# Mutating a minibinder against methionine–tRNA ligase

The target is a bacterial methionine–tRNA ligase.

Target sequence: MKPLDMPKKEEAPVAAAPAEEAKPEVIDFSKVEIEPLFQEFVDFETFSKSDFRAVKVLKCEAVKKSKKLLQFTLNDGTENERTILSGIHAYYEPEELVGKTLIAITNLPPRAMMGVESNGMLLSAIHTEEGEEKLHLLMVDDHIPAGAKLY

Starting minibinder: SSARMIRLFRKLPYFIQKAYLYDFKGMIKALEEDAEEEEDKKEIERLKKDAEELKKIYEELMKELKAANQ

Structure prediction before any mutation:
């Protein structure tokens, strides 16, 4: 028996080929501006002093009395939770970040603000497009365990 | 505390120094926008004070970055 109602399907119908349709989503990079690449080489010893790790978002919430700062509670692979503050609420809602795997530099000087100590920084890709700055928080494969070191 | 932060900042690779300053600027902007939206005068002054403290540190670190880039 050849069921024409295969679970996933194809199509056939097809016809309905959205042929014209849907033009593929086009991401227009023609108006993107990036900072020029650095021309100087960094020595490996200096580079390796920065500790980049995968971290898991356990909790994310606006900082008390600051709606624009997000407070992240992170698993950094150790027994202690890590707190990082970031002013990216304009780009992300807390609900979409919980459970994500991000990249942090973990050994920056701590900063205290709003009564909370921030230990590290979450990495983002930044560019300009039509005079407007754009920020993309780096999110990586969830199979990467917390505390995995980047080289 | 500020002196210690500046000393540690000098040891960071340049691209990390730039990223760190960008993060600082984002936090300052966040506090300033909170102050613009806040209605309680006491909280507005607290937010502005916190933003100004971060601005002072930011300006010191920016001077370090510019000096190192020469």
């Amino acid at each position: 028996m050849k069921p024409l109602d295969m679970p996933k399907k194809e199509e056939a119908p097809v016809a309905a080929a959205p042929a014209e349709e849907a033009k593929p989503e086009v991401i227009d990079f023609s108006k993107v501006e990036i900072e020029p690449l650095f021309q100087e080489f960094v020595d490996f010893e200096t580079f390796s002093k920065s500790d980049f790790r995968a971290v898991k978002v356990l909790k994310c919430e606006a900082v008390k009395k600051s709606k624009k700062l997000l407070q992240f509670t992170l698993n950094d692979g150790t027994e202690n939770e890590r707190t990082i503050l970031s002013g990216i609420h304009a780009y992300y809602e807390p609900e979409e970040l919980v459970g994500k795997t991000l990249i942090a530099i973990t050994n920056l000087p701590p900063r205290a603000m709003m009564g909370v100590e921030s230990n590290g920084m979450l990495l983002s890709a930044i560019h300009t497009e039509e005079g407007e700055e754009k920020l993309h928080l780096l999110m990586v494969d969830d199979h990467i365990p917390a505390g995995a070191k980047l080289y | 505390s500020s002196a210690r932060m500046i000393r540690l900042f000098r040891k960071l690779p340049y691209f990390i120094q730039k990223a760190y300053l960008y993060d600082f600027k984002g936090m300052i902007k966040a506090l300033e926008e909170d102050a613009e939206e806040e209605e309680d005068k006491k909280e507005i002054e607290r937010l502005k004070k916190d933003a100004e403290e971060l601005k002072k540190i930011y300006e010191e670190l920016m001077k370090e970055l510019k000096a190192a880039n020469q």

All structures and outcomes here are computed predictions, and no binding has been measured.

## 1. Leu54 to Ile

Binder Leu54, in helix 3, rests against target Met113. The Ile variant is predicted to be as good a binder as the reference, meaning the best design so far, here the starting one. Ile keeps that contact, and binder Phe24 also reaches Met113. Either branched hydrocarbon seems to suit the methionine, and Leu stays.

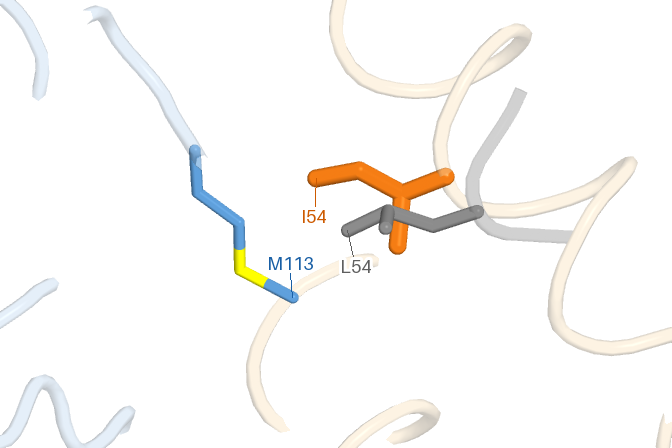
Leu54 to Ile beside target Met113, with the old side chain gray, the new one orange and the target blue. The close-ups each come from a single predicted structure, whose polar contacts are dashed; the text counts only contacts that most of the models share.

## 2. Asp34 to Gln

Binder Asp34, in helix 2, lies along a target loop, hydrogen-bonding to Ser66 and the backbone of Lys67 and Lys68. The Gln variant's modelled grip is no tighter or looser than before. Gln trades the Ser66 bond for one to the backbone of target Lys65, which binder Arg46 also engages. The exchange appears even, and Asp stays.

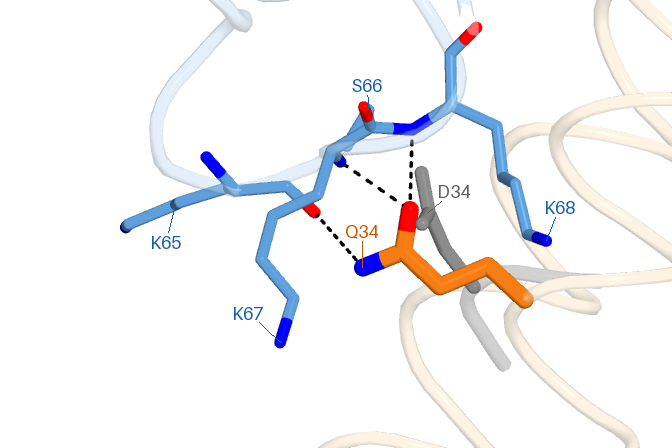
Asp34 to Gln with target Lys65, Ser66, Lys67 and Lys68.

## 3. Leu12 to Lys, Ile16 to Leu, Ala30 to Gln

Leu12, in a binder loop, touches target Leu108. In helix 2, Ile16 meets target Phe52 and Ile105, and Ala30 meets target Lys68 and Leu69. This variant is expected to bind less avidly than the reference and is dropped. It cannot be placed reliably on the target. A charge beside Leu108 or crowding at binder position 30 could be responsible.

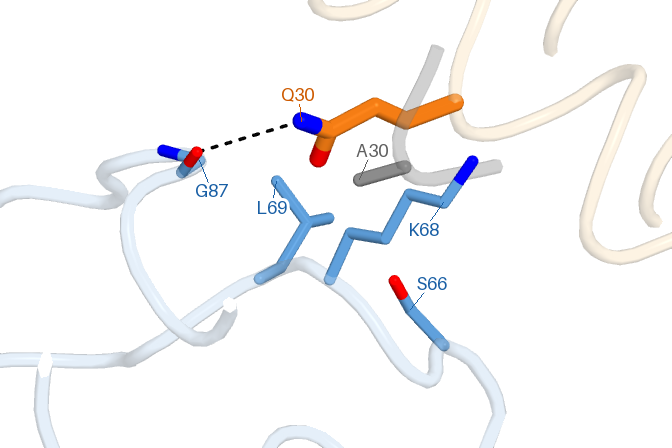
Ala30 to Gln near target Lys68 and Leu69.

## 4. Asp23 to Leu, Glu37 to Leu

Both acids in binder helix 2 form salt bridges, Asp23 with target Arg111 and Glu37 with target Lys68. With leucines in their place, predicted affinity declines, and the reference stands. No dependable binding arrangement emerges. Leucine cannot pair with a positive charge, which plausibly explains the decline, though either loss could dominate.

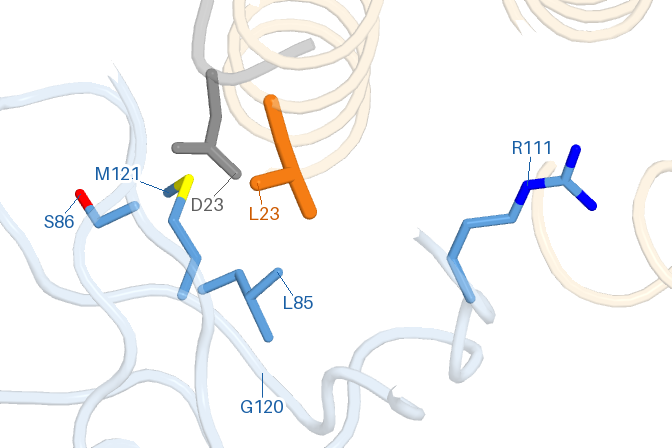
Asp23 to Leu near target Arg111 and Met121.

## 5. Met27 to Glu, Asp34 to Asn

Binder Met27, in helix 2, sits among target Leu69, Leu85, Arg111 and Met113, while Asp34 bonds to the target's Ser66 loop. The variant is a worse predicted binder than the reference and is set aside. Its contacts are uncertain. Burying a carboxylate among mostly nonpolar groups is probably costly, but Asn34 may also contribute.

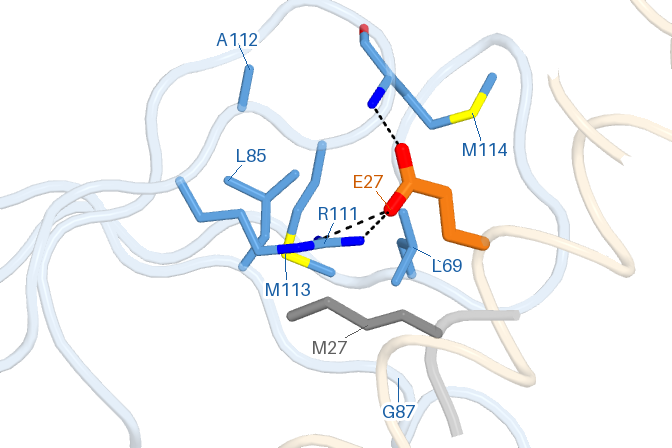
Met27 to Glu among target Leu69, Leu85, Arg111 and Met113.

## 6. Asp34 to Lys, Glu43 to Arg

Binder Asp34 holds the target's lysine-rich Ser66 loop, and Glu43, in helix 3, only grazes target Lys65. The variant's computed grip is looser than before, so both acids stay. Its position on the target is unresolved, but reversing these charges next to target Lys65, Lys67 and Lys68 likely causes repulsion.

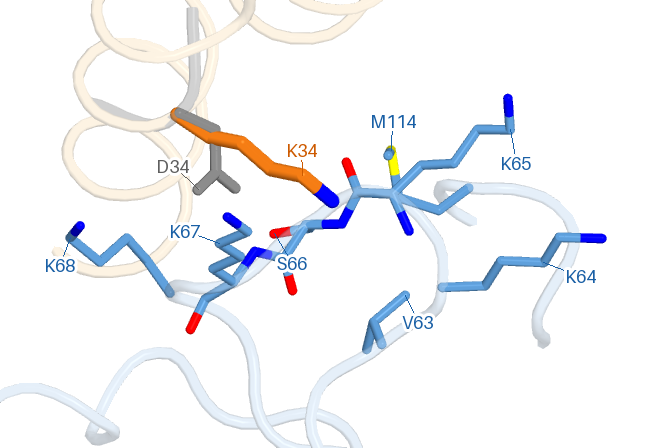
Asp34 to Lys, laid onto the earlier design's pose, near target Lys65, Ser66, Lys67 and Lys68.

## 7. Pro13 to Lys, Tyr14 to Ile, Asp50 to Met

The binder's loop residue Pro13 touches target Thr46, Tyr14 in helix 2 touches target Phe38, and Asp50 in helix 3 touches target Met114. The variant is predicted to bind less avidly than the reference and is discarded. No trustworthy complex explains why, although losing proline's rigidity or tyrosine's ring might matter.

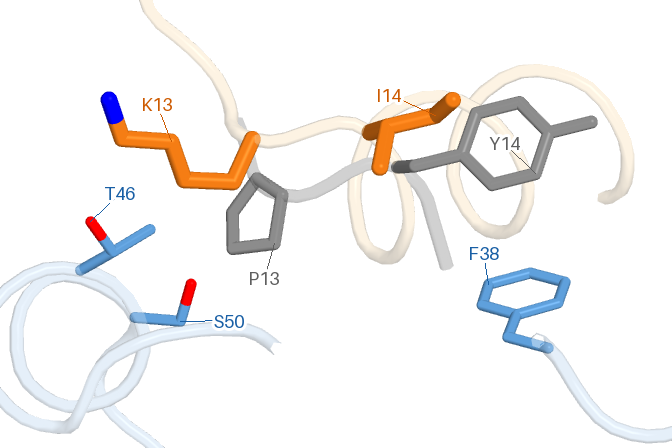
Pro13 to Lys and Tyr14 to Ile with target Phe38, Thr46 and Ser50.

## 8. Leu47 to Phe

Binder Leu47, in helix 3, scarcely reaches target Lys65 and Met114. With Phe, predicted affinity improves, and this variant becomes the reference. The ring packs against target Lys65, Ser66 and Met114, apparently filling space that leucine leaves open. Binder Arg46 now touches Met114 and bonds to its backbone, and binder Met27 gains contact with target Ser86.

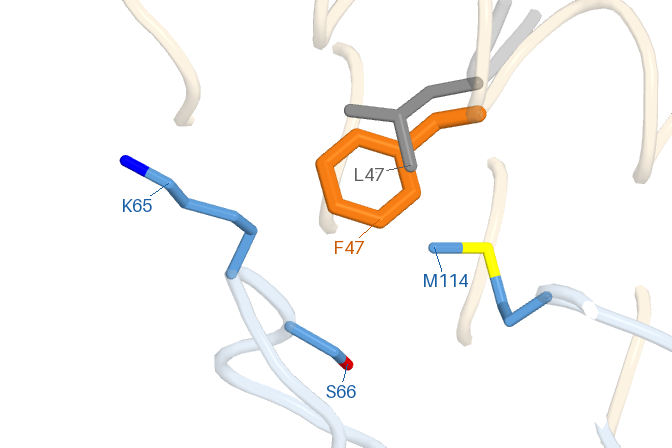
Leu47 to Phe with target Lys65, Ser66 and Met114.

## 9. Ile16 to Trp

In the reference, binder Ile16 leans on Ile105 in a target strand. The Trp variant is modelled as a worse binder, so Ile stays. Trp reaches target Phe52, Met121 and Leu123 as well as Ile105, so contacts alone do not explain the result. The indole may be too bulky to fit comfortably.

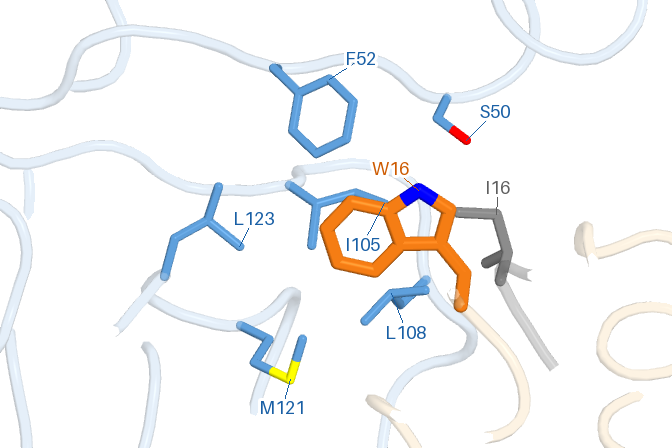
Ile16 to Trp among target Phe52, Ile105, Met121 and Leu123.

## 10. Met27 to Leu, Glu33 to Leu, Glu43 to Met

Binder Met27 contacts target Leu69, Leu85, Ser86 and Met113. Glu33, also in helix 2, lies against target Lys68, and Glu43 against target Lys65. The variant's predicted grip is tighter than before, and all three mutations enter the reference.

Leu27 meets target Ser86, Arg111 and Met113, while Leu33 and Met43 keep their lysine partners. Binder Leu31 gains target Met113, and binder Arg46 loses its backbone bond. Nonpolar side chains may suit the lysines' hydrocarbon stems, but no single mutation can be credited.

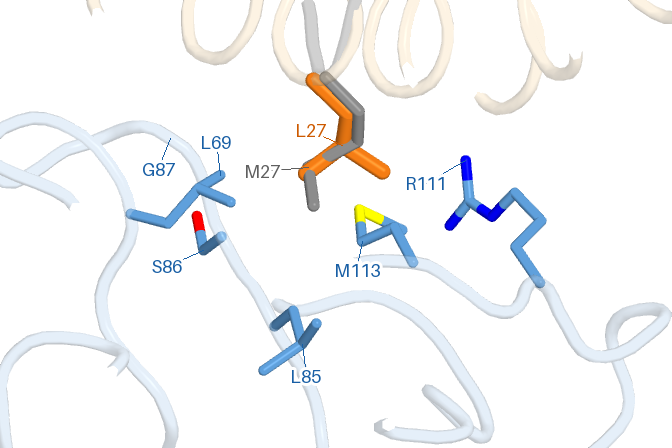
Met27 to Leu with target Leu69, Ser86, Arg111 and Met113.

## 11. Phe47 to Leu

This mutation restores leucine where binder Phe47 touches target Lys65, Ser66 and Met114. The variant is expected to bind less avidly than the reference, so Phe stays. Leu retains only Met114, and contacts gained elsewhere evidently do not compensate. This supports the idea that the ring's reach across both target loops matters.

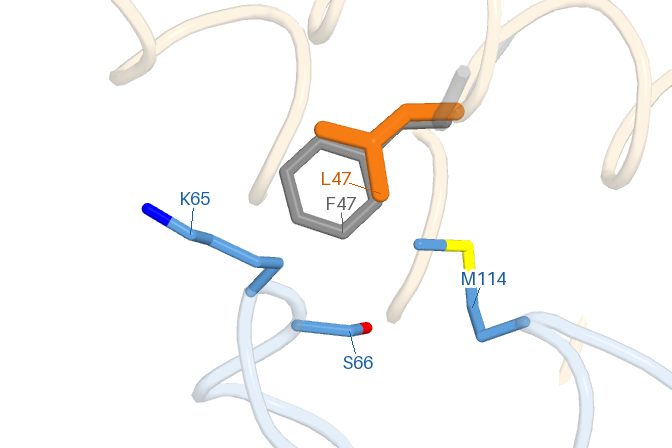
Phe47 to Leu with target Lys65, Ser66 and Met114.

## 12. Asp50 to Phe

Binder Asp50 now hydrogen-bonds to the backbone of target Met114. With Phe, computed affinity declines from the reference, and Asp stays. The ring lies against target Met113 and Met114 but cannot make that bond, and binder Leu31 and Arg46 lose their respective contacts with these methionines. The new packing seems a poor trade.

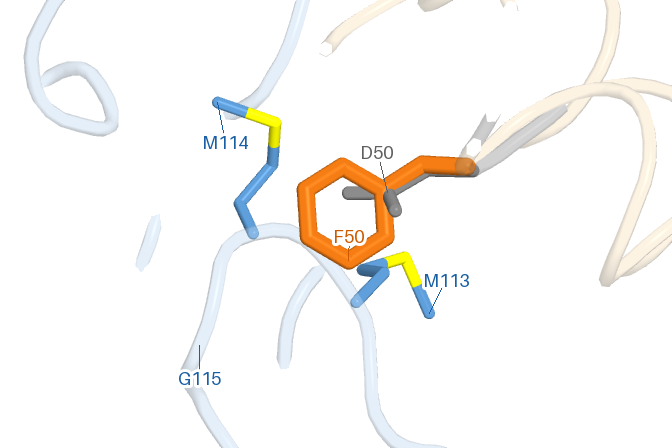
Asp50 to Phe beside target Met113, Met114 and Gly115.

## 13. Leu31 to Tyr, Glu37 to Asp

Binder Leu31, in helix 2, nestles among target Leu69, Met113 and Met114, and Glu37 pairs with target Lys68. The variant is predicted to be a far worse binder than the reference and is dropped. It finds no convincing placement. Tyr may overfill the nonpolar pocket, and the shorter Asp may struggle to reach the lysine.

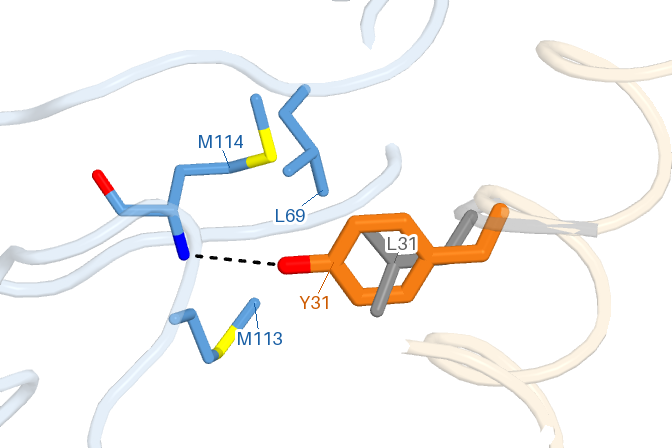
Leu31 to Tyr among target Leu69, Met113 and Met114.

## 14. Leu54 to Asp

Binder Leu54 still rests on target Met113. The Asp variant's modelled grip is looser than before, so Leu stays. Asp keeps Met113 and adds a salt bridge to target Arg111, but distant contacts shift, with binder Met5 leaving target Pro109 and binder Tyr14 leaving target Phe38. Since Ile is tolerated here, the position probably prefers a nonpolar side chain.

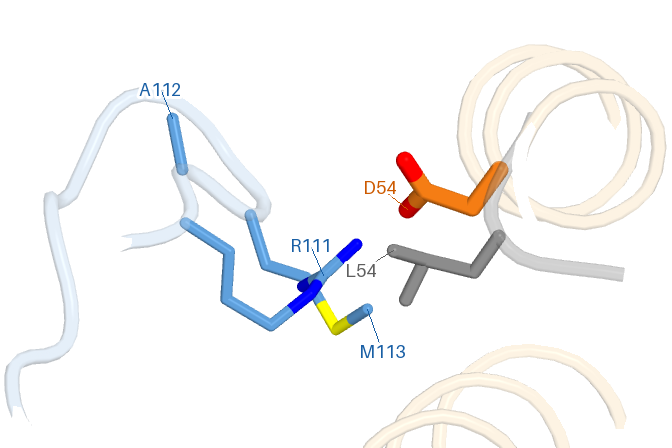
Leu54 to Asp with target Arg111 and Met113.

## 15. Tyr20 to Lys, Phe24 to Gln

In binder helix 2, Tyr20 covers target Leu108, Pro109 and Arg111 and bonds to the Pro109 backbone, while Phe24 also lies against Arg111. The variant is predicted to bind far less avidly than the reference and is discarded. Its interface is undetermined. Losing the rings around Arg111, and adding a positive charge there, could both hurt.

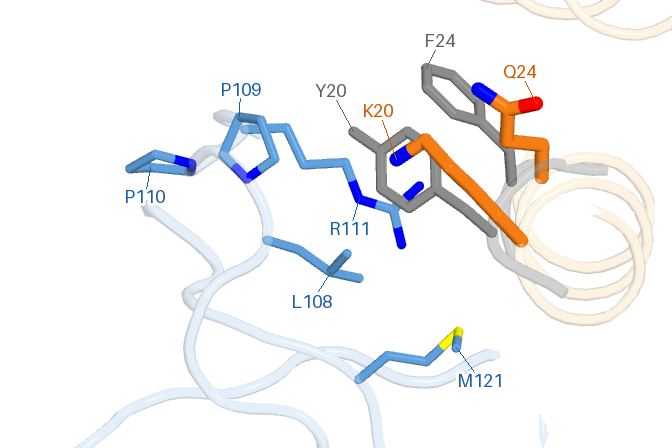
Tyr20 to Lys and Phe24 to Gln near target Leu108, Pro109 and Arg111.

## 16. Ala19 to Glu, Asp23 to Arg, Leu31 to Met

Along binder helix 2, Ala19 brushes target Met121, Asp23 pairs with target Arg111, and Leu31 touches target Leu69, Met113 and Met114. Predicted affinity falls steeply, and the reference stands. No reliable complex is obtained. Turning a salt bridge into a pair of facing arginines is a plausible cause, though the other mutations may share the blame.

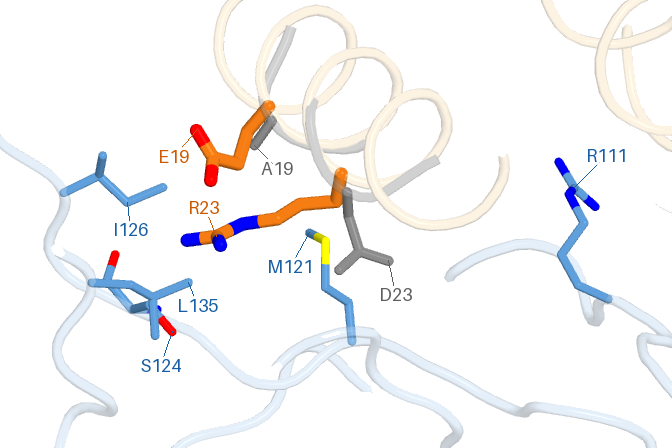
Asp23 to Arg and Ala19 to Glu near target Arg111 and Met121.

## 17. Pro13 to Gln, Met43 to Trp

Binder Pro13 sits against target Thr46, and binder Met43 against target Lys65. The variant is computed to be a far worse binder than the reference and is set aside. Its contacts are too uncertain to give a reason. Proline may shape the turn into helix 2, as both variants lacking it lose ground, but Trp could also crowd Lys65.

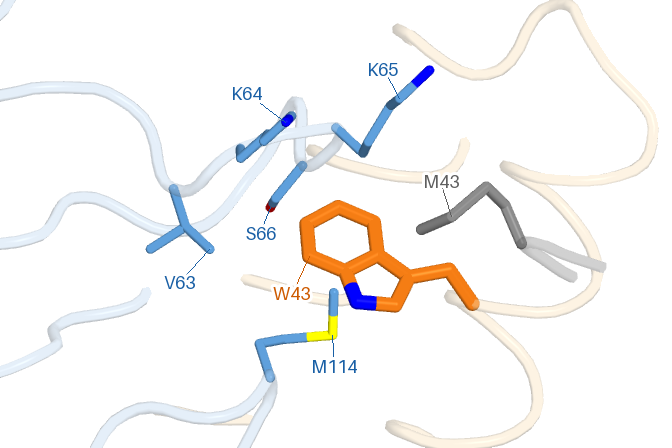
Met43 to Trp, laid onto the earlier design's pose, near target Lys65 and Met114.

## 18. Asp34 to Tyr, Asp50 to Arg

Binder Asp34 bonds to the target's Ser66 loop, and binder Asp50 to the backbone of target Met114. The variant's expected grip is far looser than before, so neither mutation is kept. The binder has no well-defined seat on the target. These much larger side chains probably disrupt close hydrogen bonding at one or both loops.

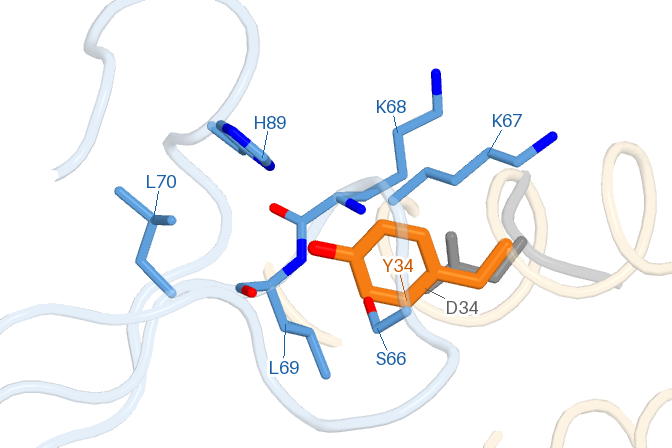
Asp34 to Tyr, laid onto the earlier design's pose, near target Ser66, Lys67 and Lys68.

## 19. Tyr22 to His, Asp50 to Glu

Binder Tyr22, in helix 2, touches target Ile126 and hydrogen-bonds to target Glu133, while Asp50 bonds to the target's Met114 backbone. Predicted affinity improves over the reference, and both mutations are kept.

His22 preserves the Ile126 contact and the Glu133 bond. Glu50 keeps the backbone bond and adds packing against target Met113 and Met114, although binder Leu31 loses Met113. The longer acid may combine bonding and packing as Phe cannot, but its effect is not separated from that of His22.

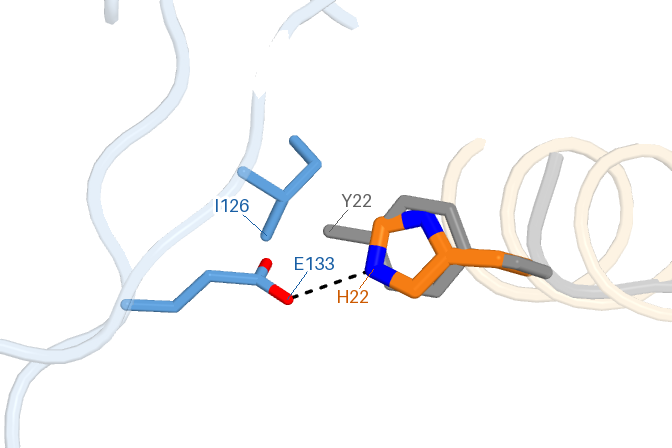
Tyr22 to His with target Ile126 and Glu133.

## The final design and what the target favors

Variant 19 is the best overall and is predicted to bind far better than the start. It carries Tyr22 to His, Met27 to Leu, Glu33 to Leu, Glu43 to Met, Leu47 to Phe and Asp50 to Glu.

Final sequence: SSARMIRLFRKLPYFIQKAYLHDFKGLIKALELDAEEEEDKKMIERFKKEAEELKKIYEELMKELKAANQ

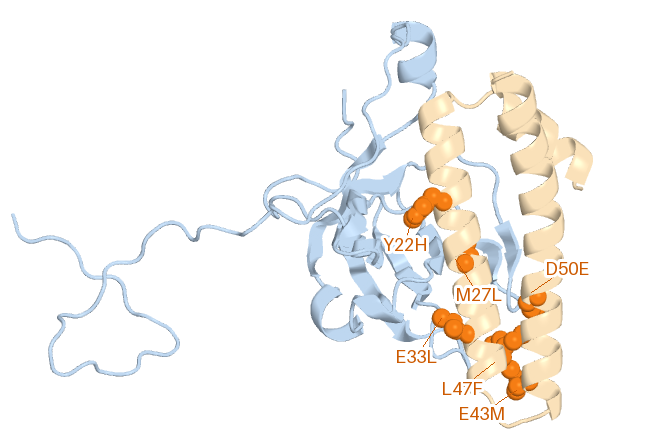
The final complex, with the target pale blue, the binder pale orange and side chains that differ from the start as orange spheres.

Binder helices 2 and 3 carry most of the modelled interface. Around target Leu69, Met113 and Met114, the predictions favor medium-sized nonpolar side chains at binder positions 27, 31 and 54. They also favor Phe47 spanning the two target loops, the only gain traced to a single mutation.

The favored polar contacts are binder Asp23 with target Arg111, binder Glu37 with target Lys68, and Asp or Gln at binder position 34 along the Ser66 loop. The best design also keeps binder Tyr20 and Phe24 against Arg111, and Pro13 before helix 2. Its His22, Leu27, Leu33, Met43 and Glu50 are supported only in combination.

The predictions disfavor Trp at binder position 16, Phe at 50 and Asp at 54, even though each makes new contacts. Less directly, they argue against positive charges facing target Arg111 or the lysine-rich loop, an acid at binder position 27, and bulky rings at 31, 34 or 43.